# Tuning a nanobody against a DUF3906 protein, swap by swap

The target was a DUF3906 domain-containing protein from Bacillaceae, possibly a single domain of it.

Target sequence: MFLYRFEATIQSRVVPIVILASNDEKAFKLVDTELEKFYVKKPDVKDLLMYEKKKVSQSGGFVLDLEVLSKR

Its site combined a helix, where Phe28 lay among the charged Asp24, Glu25, Lys26, Lys29 and Asp32, with a strand running from Lys46 to Tyr51. A loop supplied Lys42 and Val45.

Starting nanobody: QVQLVESGGGLVQAGGSLRLSCAASGYTFSIEIMGWYRQAPGKERELVAGIFVKRDYSYYADSVKGRFTISRDNAKNTVYLQMNSLKPEDTAVYYCAASLEDDDDGFYWGQGTQVTVSS

The predicted pose of the binder on its target:
């Protein structure tokens, strides 16, 4: 199992997305699913970046500084 | 049941450009994702770029953002990787990958095409 950190650009906002999945294929499909679940209308994603991938069998995490992310 | 054929690899000097192509054939109507991975000697295969074929949006590894562009020919089940500002670190075998709807058994892979960037 892996913990993934993506950043989606929606309009002019950077939206961080954290996904738990067993492989990259499942992670990419879950990004699409989780966006649909979160928003009333599925957003128009301009870019999606995969920044980090960490194996769950080890201690780990991500720091999400929304002020830093919003400045690009 | 899906076959992927890459083309466009070769030798190029640093700062140069290449365009890779991947044509899908066989049972292609179920394809949900097409994309590119690369593997340098002694390293694990890593993401380069991908596209959700039915949503028409793209994703990239951070290391190639702004230099590489993935695109798709909607009529041909073909994806392209435009690689600009190439660096020696981009040297790898580039593999086309495809994922099918409702099939989580992993990517289908092409045979790979060698990209070599000389200084």
């Amino acid at each position: 199992m892996f913990l993934y950190r993506f950043e989606a650009t929606i309009q002019s906002r950077v939206v961080p997305i954290v996904i738990l999945a067993s492989n990259d294929e499942k992670a990419f499909k879950l990004v699409d699913t989780e966006l649909e679940k979160f928003y009333v209308k599925k957003p128009d994603v301009k870019d999606l970046l995969m920044y980090e991938k960490k194996k769950v069998s080890q201690s780990g995490g991500f720091v999400l500084d929304l002020e830093v992310l919003s400045k690009r | 049941q899906v076959q992927l054929v890459e083309s466009g690899g070769g030798l190029v000097q640093a700062g140069g450009s290449l365009r890779l192509s991947c044509a899908a054939s066989g049972y292609t109507f179920s394809i949900e994702i097409m994309g590119w991975y690369r593997q340098a000697p002694g390293k694990e295969r890593e993401l380069v770029a991908g596209i959700f074929v039915k949503r028409d949006y793209s994703y990239y590894a951070d290391s190639v953002k702004g230099r590489f562009t993935i695109s798709r020919d909607n009529a041909k089940n073909t994806v392209y990787l435009q690689m600009n500002s190439l660096k020696p670190e981009d040297t790898a075998v580039y593999y086309c990958a495809a994922s099918l709807e409702d099939d989580d058994d992993g990517f289908y892979w092409g045979q790979g095409t060698q990209v070599t960037v000389s200084s």

Residues are numbered sequentially along each chain, without an antibody scheme. All structures and outcomes here were computed, so they are plausible but unmeasured. Each design was compared with its parent, the best design up to that point.

## Tyr59Phe and Gly106Ala

Predicted affinity after Tyr59Phe in CDR2 and Gly106Ala in CDR3 stood about level with the parent's. Phenylalanine still rested against the target's Phe28 and Leu48, suggesting that this packing needed no hydroxyl. Alanine only grazed target Glu25, to which glycine had made a backbone hydrogen bond, and binder Ser58 lost its backbone bond to target Leu48. Neither swap was kept.

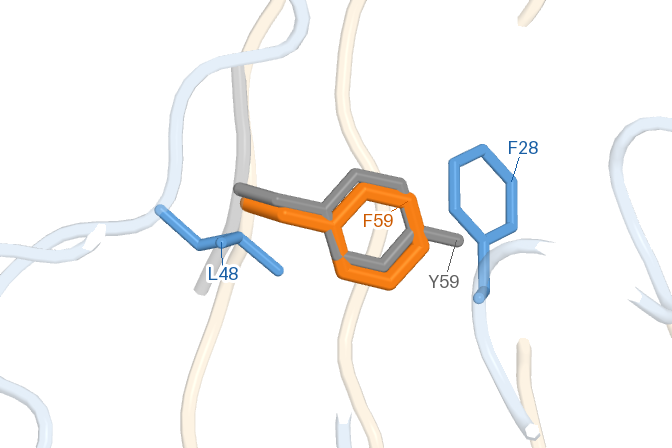
Tyr59Phe near target Phe28 and Leu48, with the old side chain gray, the new one orange and target residues blue. The close-ups each come from a single predicted structure, whose polar contacts are dashed; the text goes by what most predictions agree on, which may be fewer bonds.

## Leu100Glu

In silico, Leu100Glu in CDR3 left affinity essentially unaltered. Leucine had bonded to target Lys29 through its backbone, which may explain the tolerance, but the variant could not be placed reliably enough to tell. The parent stayed.

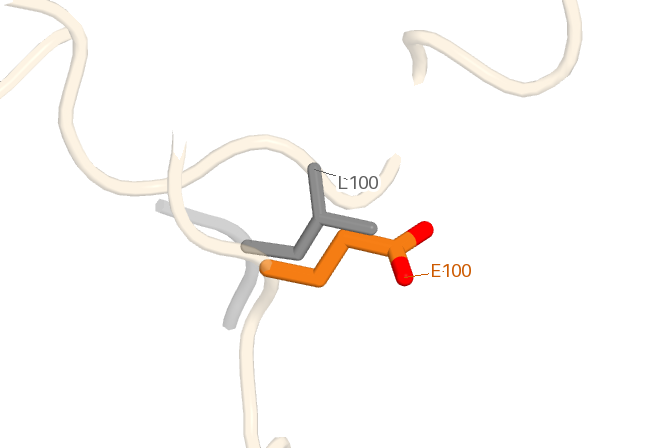
Leu100Glu, with no target residue near enough to be drawn.

## Leu100Ser and Gly106Lys

With Leu100Ser and Gly106Lys, modelled binding suffered. These CDR3 positions had made backbone bonds to the target's Lys29 and Glu25, respectively, and their new contacts were uncertain. Lysine may have crowded the place where glycine approached the helix, though the pair did not isolate that effect. Both swaps were dropped.

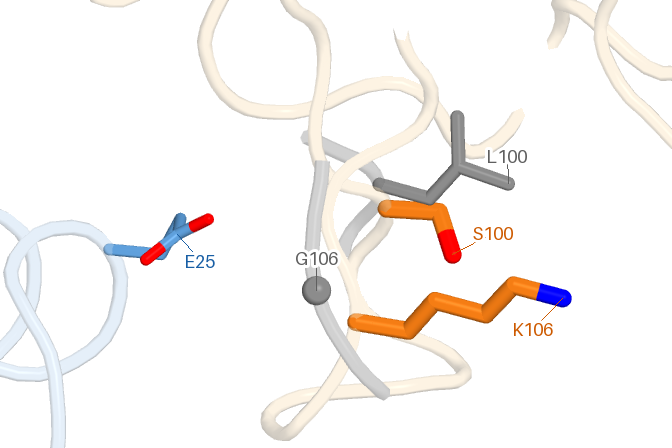
Leu100Ser and Gly106Lys with target Glu25.

## Glu32Gln and Ile33Val

Computed affinity after Glu32Gln and Ile33Val in CDR1 fell below the parent's. Both original residues had touched target Lys29, the glutamate through a salt bridge. No dependable pose emerged, but removing the charge or shortening its hydrophobic neighbor could have loosened that hold. The parent was retained.

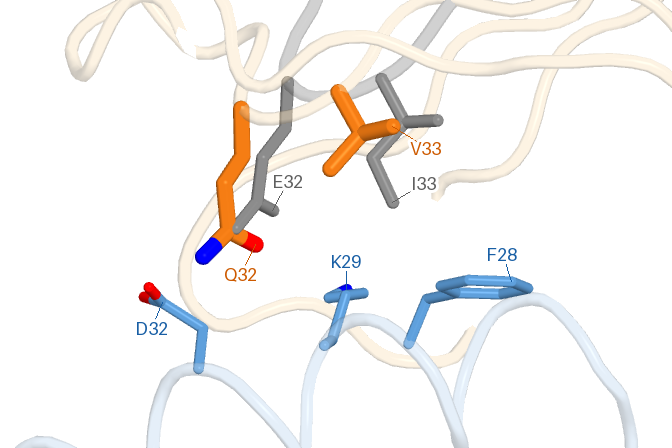
Glu32Gln and Ile33Val near target Phe28, Lys29 and Asp32.

## Asp103Thr and Phe107Tyr

Asp103Thr and Phe107Tyr in CDR3 were predicted to lower affinity. The aspartate's backbone had bonded to target Lys29, while the phenylalanine lay against target Glu25 and Phe28. An added hydroxyl can be costly to bury, but with the new geometry unresolved, neither swap could be blamed individually. Both were discarded.

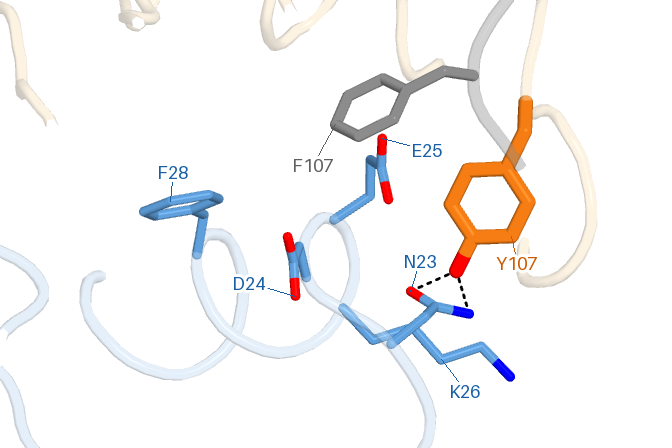
Phe107Tyr near target Asn23, Asp24, Glu25, Lys26 and Phe28.

## Ile33Leu and Tyr57Leu

With Ile33Leu in CDR1 and Tyr57Leu in CDR2, predicted binding improved. Binder Leu33 kept the contact with target Lys29 and also reached Phe28, a good partner for an aliphatic side chain. Binder Leu57 still touched target Val45 but gave up tyrosine's hydrogen bond to target Asp32, and binder Ser58 lost its backbone bond to the strand. The added packing may have outweighed these losses. This design became the parent.

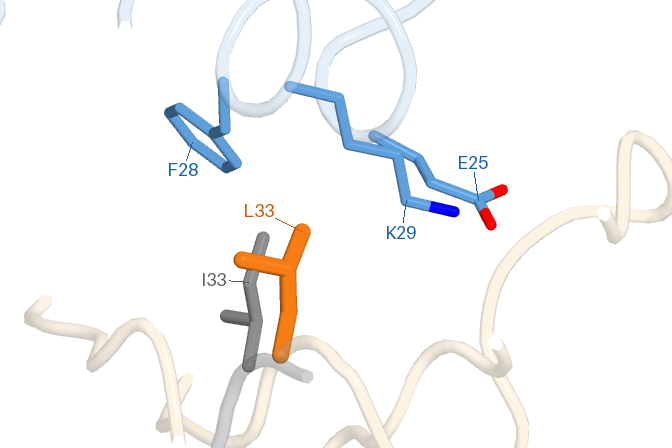
Ile33Leu near target Glu25, Phe28 and Lys29.

## Leu57Tyr and Asp103Asn

Modelled affinity after Leu57Tyr and Asp103Asn stood above the parent's. The restored tyrosine bonded to target Asp32 again, and binder Ser58 regained its backbone bond to target Leu48. In CDR3, Asn103 made a backbone bond to target Lys29, where the parent's aspartate had only brushed the helix. Either repair could have helped, and both swaps were carried forward alongside Leu33.

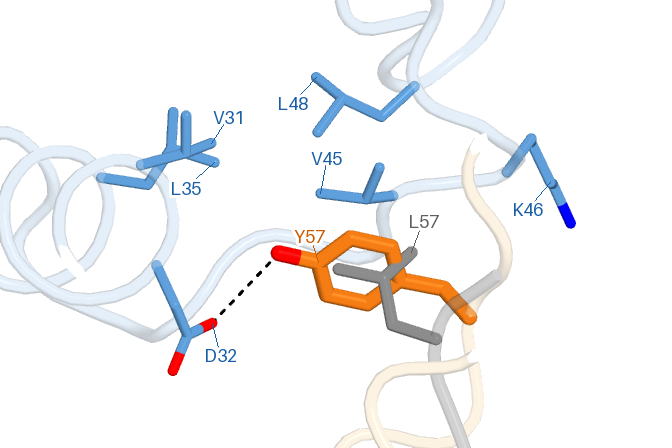
Leu57Tyr among target Val31, Asp32, Leu35, Val45, Lys46 and Leu48.

## Phe29Ser and Arg55Glu

In silico, Phe29Ser in CDR1 and Arg55Glu in CDR2 raised affinity. Arginine had formed a salt bridge with target Asp32 while sitting near the like-charged Lys42. Glutamate reversed the arrangement, pairing with Lys42 while lying near Asp32. Binder Asp62 gained a backbone bond to target Met50, and binder Tyr57 lost its bond to target Asp32.

The target's lysine may have been the more useful partner. Binder position 29 made no lasting target contact before or after, though it could have acted through loop shape. Both swaps were kept.

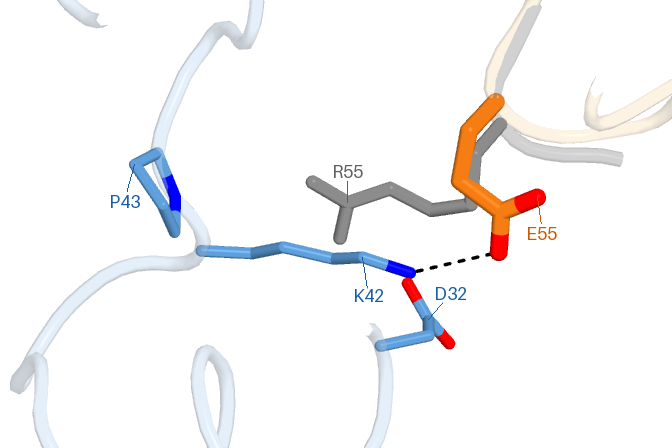
Arg55Glu near target Asp32, Lys42 and Pro43.

## Gly106Lys

With Gly106Lys alone, computed binding suffered badly. Lysine might seem a natural partner for target Glu25, but glycine had engaged that residue through its backbone. The variant had no trustworthy pose; a long side chain probably obstructed this close approach. The swap was rejected.

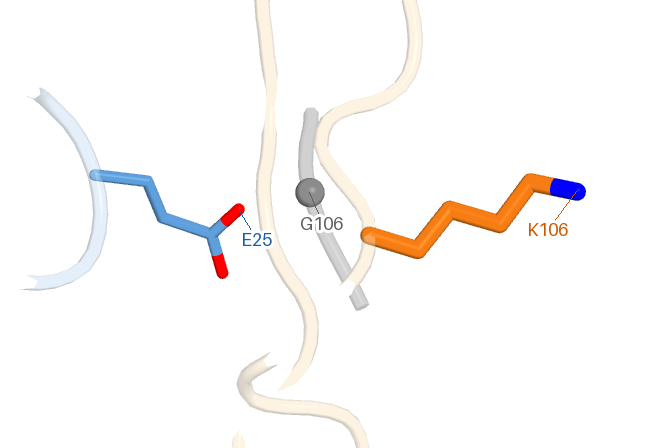
Gly106Lys beside target Glu25.

## Gly106Tyr

Predicted affinity after Gly106Tyr stood far below the parent's. Whether the backbone bond to target Glu25 survived could not be established. A similar loss with an uncharged ring pointed to bulk or backbone geometry more than charge, and glycine stayed.

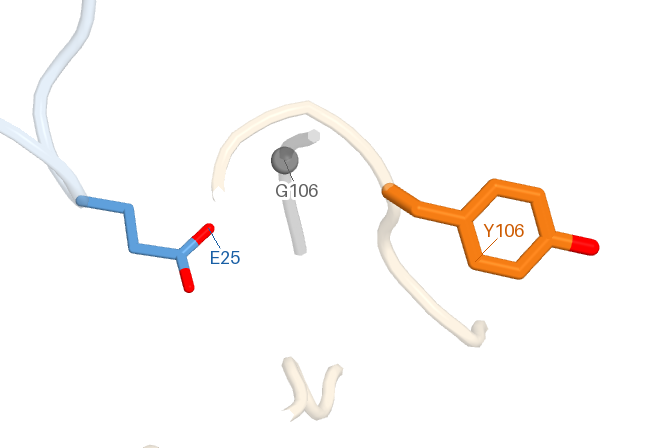
Gly106Tyr beside target Glu25.

## Asp104Leu

Asp104Leu in CDR3 was predicted to lower affinity sharply. Aspartate had lain against target Lys26 and, in the starting design, had also formed a salt bridge with Lys29. Leucine's placement was uncertain, but a hydrophobic group presumably suited these positive neighbors poorly. The parent was unchanged.

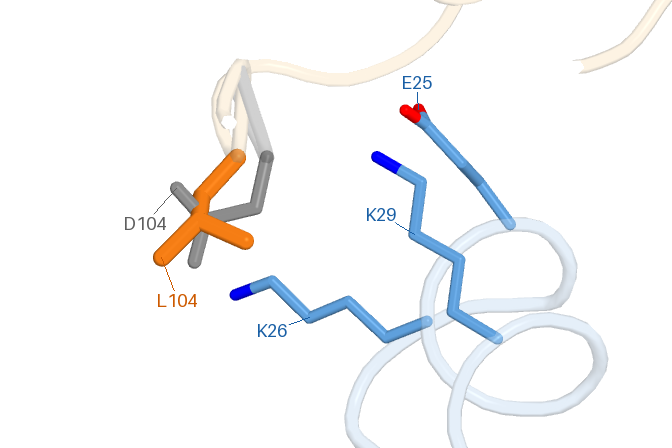
Asp104Leu near target Glu25, Lys26 and Lys29.

## Phe52Asn

With Phe52Asn in CDR2, modelled binding improved. The ring's packing against target Phe28 and Leu48 gave way to a hydrogen bond with target Asp32. Binder Tyr57 recovered its own bond to that aspartate and settled against both it and target Leu48, although binder Phe107 lost touch with target Phe28. The small amide seemed both to satisfy the carboxylate and to make room for the tyrosine. This design became the parent.

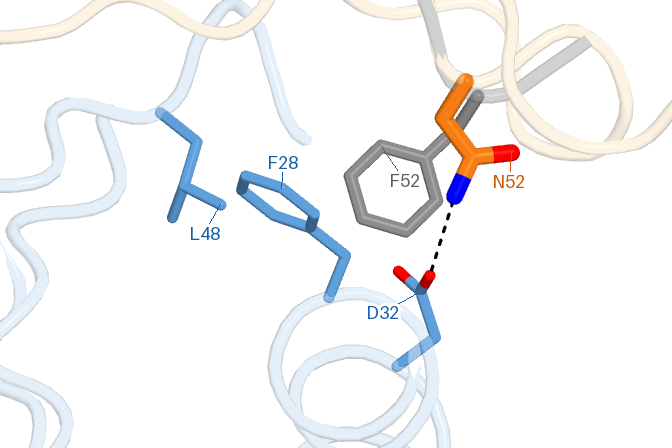
Phe52Asn near target Phe28, Asp32 and Leu48.

## Gly106Ser

Computed affinity after Gly106Ser stood below the parent's. Serine preserved the backbone bond to target Glu25, and binder Asp105 even gained one to target Asn23, so the contacts did not explain the loss. Perhaps the loop preferred glycine's conformational freedom, although alanine had been tolerated in an earlier pair. The swap was dropped.

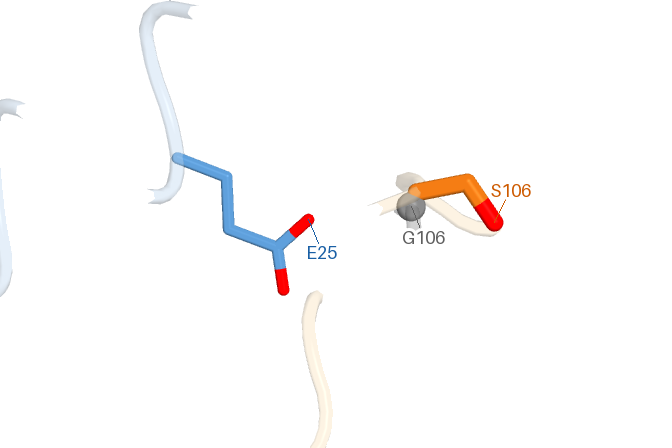
Gly106Ser beside target Glu25.

## Tyr57Phe and Phe107Met

In silico, Tyr57Phe and Phe107Met lowered affinity greatly. The first removed the hydroxyl that had bonded to target Asp32, and the second replaced a ring resting on target Glu25 with a flexible chain. The new complex could not be modelled with confidence. Earlier designs had advanced without that hydrogen bond, so its loss may not have been the whole cause. Neither swap was kept.

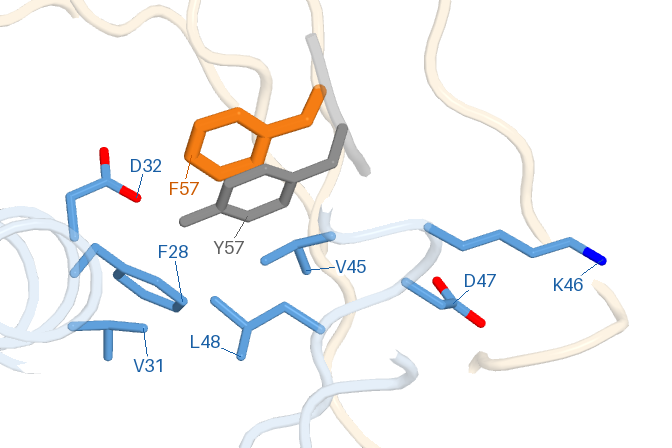
Tyr57Phe among target residues including Phe28, Asp32, Val45 and Leu48.

## Tyr59Asp and Gly106Arg

With Tyr59Asp and Gly106Arg, predicted binding suffered severely. Aspartate put a charge where a ring had covered the target's hydrophobic Phe28 and Leu48, while arginine added bulk at the backbone contact with target Glu25. Either could have been damaging, and no reliable pose was available to distinguish them. The parent stayed.

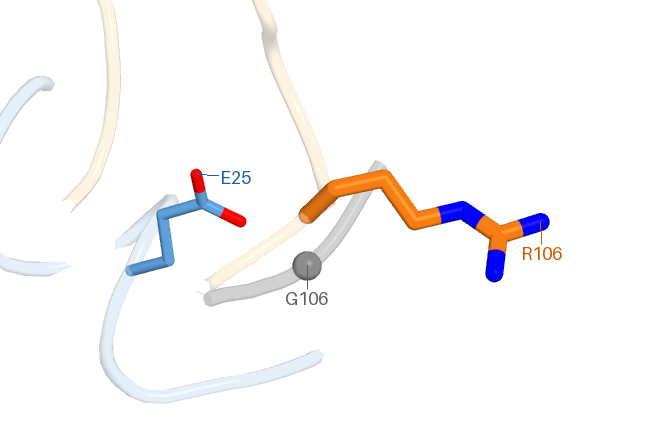
Gly106Arg beside target Glu25, with the variant laid onto the parent's pose.

## Glu32Tyr

Modelled affinity after Glu32Tyr in CDR1 rose above the parent's. Tyrosine gave up the salt bridge to target Lys29 but still lay against that residue, and it added a hydrogen bond to target Asp32. Binder Leu33 shifted from target Lys29 to Glu25, and binder Asp104 lost contact with target Lys26. A ring that could pack along lysine while offering its hydroxyl to aspartate apparently served better than the charge pair. The swap was kept.

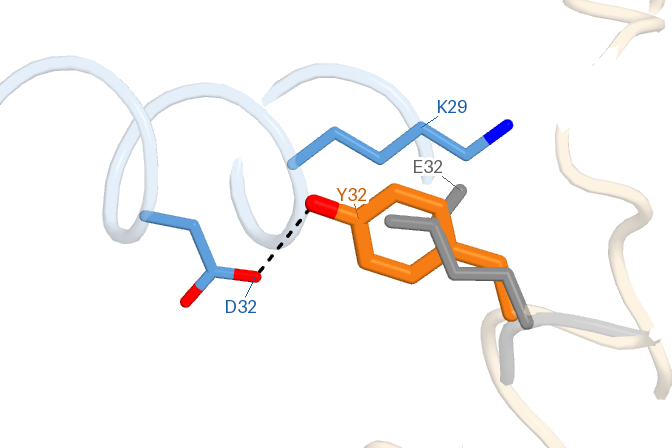
Binder swap Glu32Tyr near target Lys29 and Asp32.

## The resulting nanobody

The best design carried Phe29Ser, Glu32Tyr, Ile33Leu, Phe52Asn, Arg55Glu and Asp103Asn. It was predicted to bind far better than the starting nanobody, through a confidently modelled interface.

Final sequence: QVQLVESGGGLVQAGGSLRLSCAASGYTSSIYLMGWYRQAPGKERELVAGINVKEDYSYYADSVKGRFTISRDNAKNTVYLQMNSLKPEDTAVYYCAASLEDNDDGFYWGQGTQVTVSS

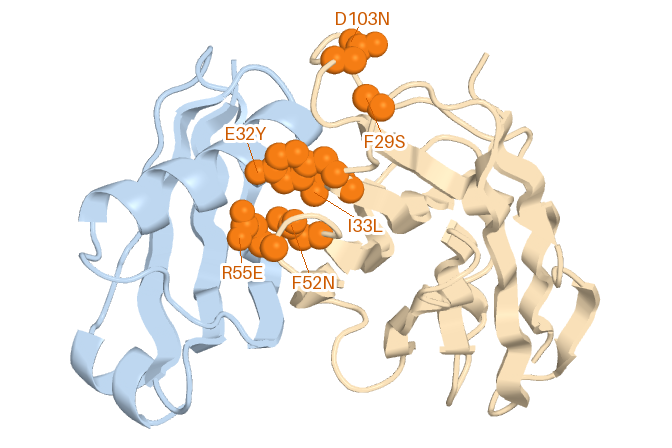
The final complex, with the target pale blue, the binder pale orange and the side chains changed from the start as orange spheres.

## What this target wants

On the helix, the predictions favored neutral hydrogen-bond donors around target Asp32, supplied by binder Tyr32, Asn52 and Tyr57. They also favored hydrophobic cover for target Phe28, from binder Leu33, Leu47 and a ring at position 59. Binder Glu55 paired with target Lys42, though this swap, like those at 29, 33 and 103, was never tested alone.

Along the target's strand, the model relied on backbone bonds from binder Ser58, Tyr60 and Asp62, and on a salt bridge from binder Lys65 to target Asp47. Binder Tyr37 bonded to target Asp24, and binder Ser99 to target Glu25 and Lys29. None of these binder positions was varied.

In CDR3, the predictions favored preserving the backbone bonds to target Glu25 and Lys29, with glycine at binder position 106, aspartate over leucine at 104, and probably phenylalanine at 107. They argued most clearly against bulk at 106, even with a complementary charge, and more tentatively against a charge at 59.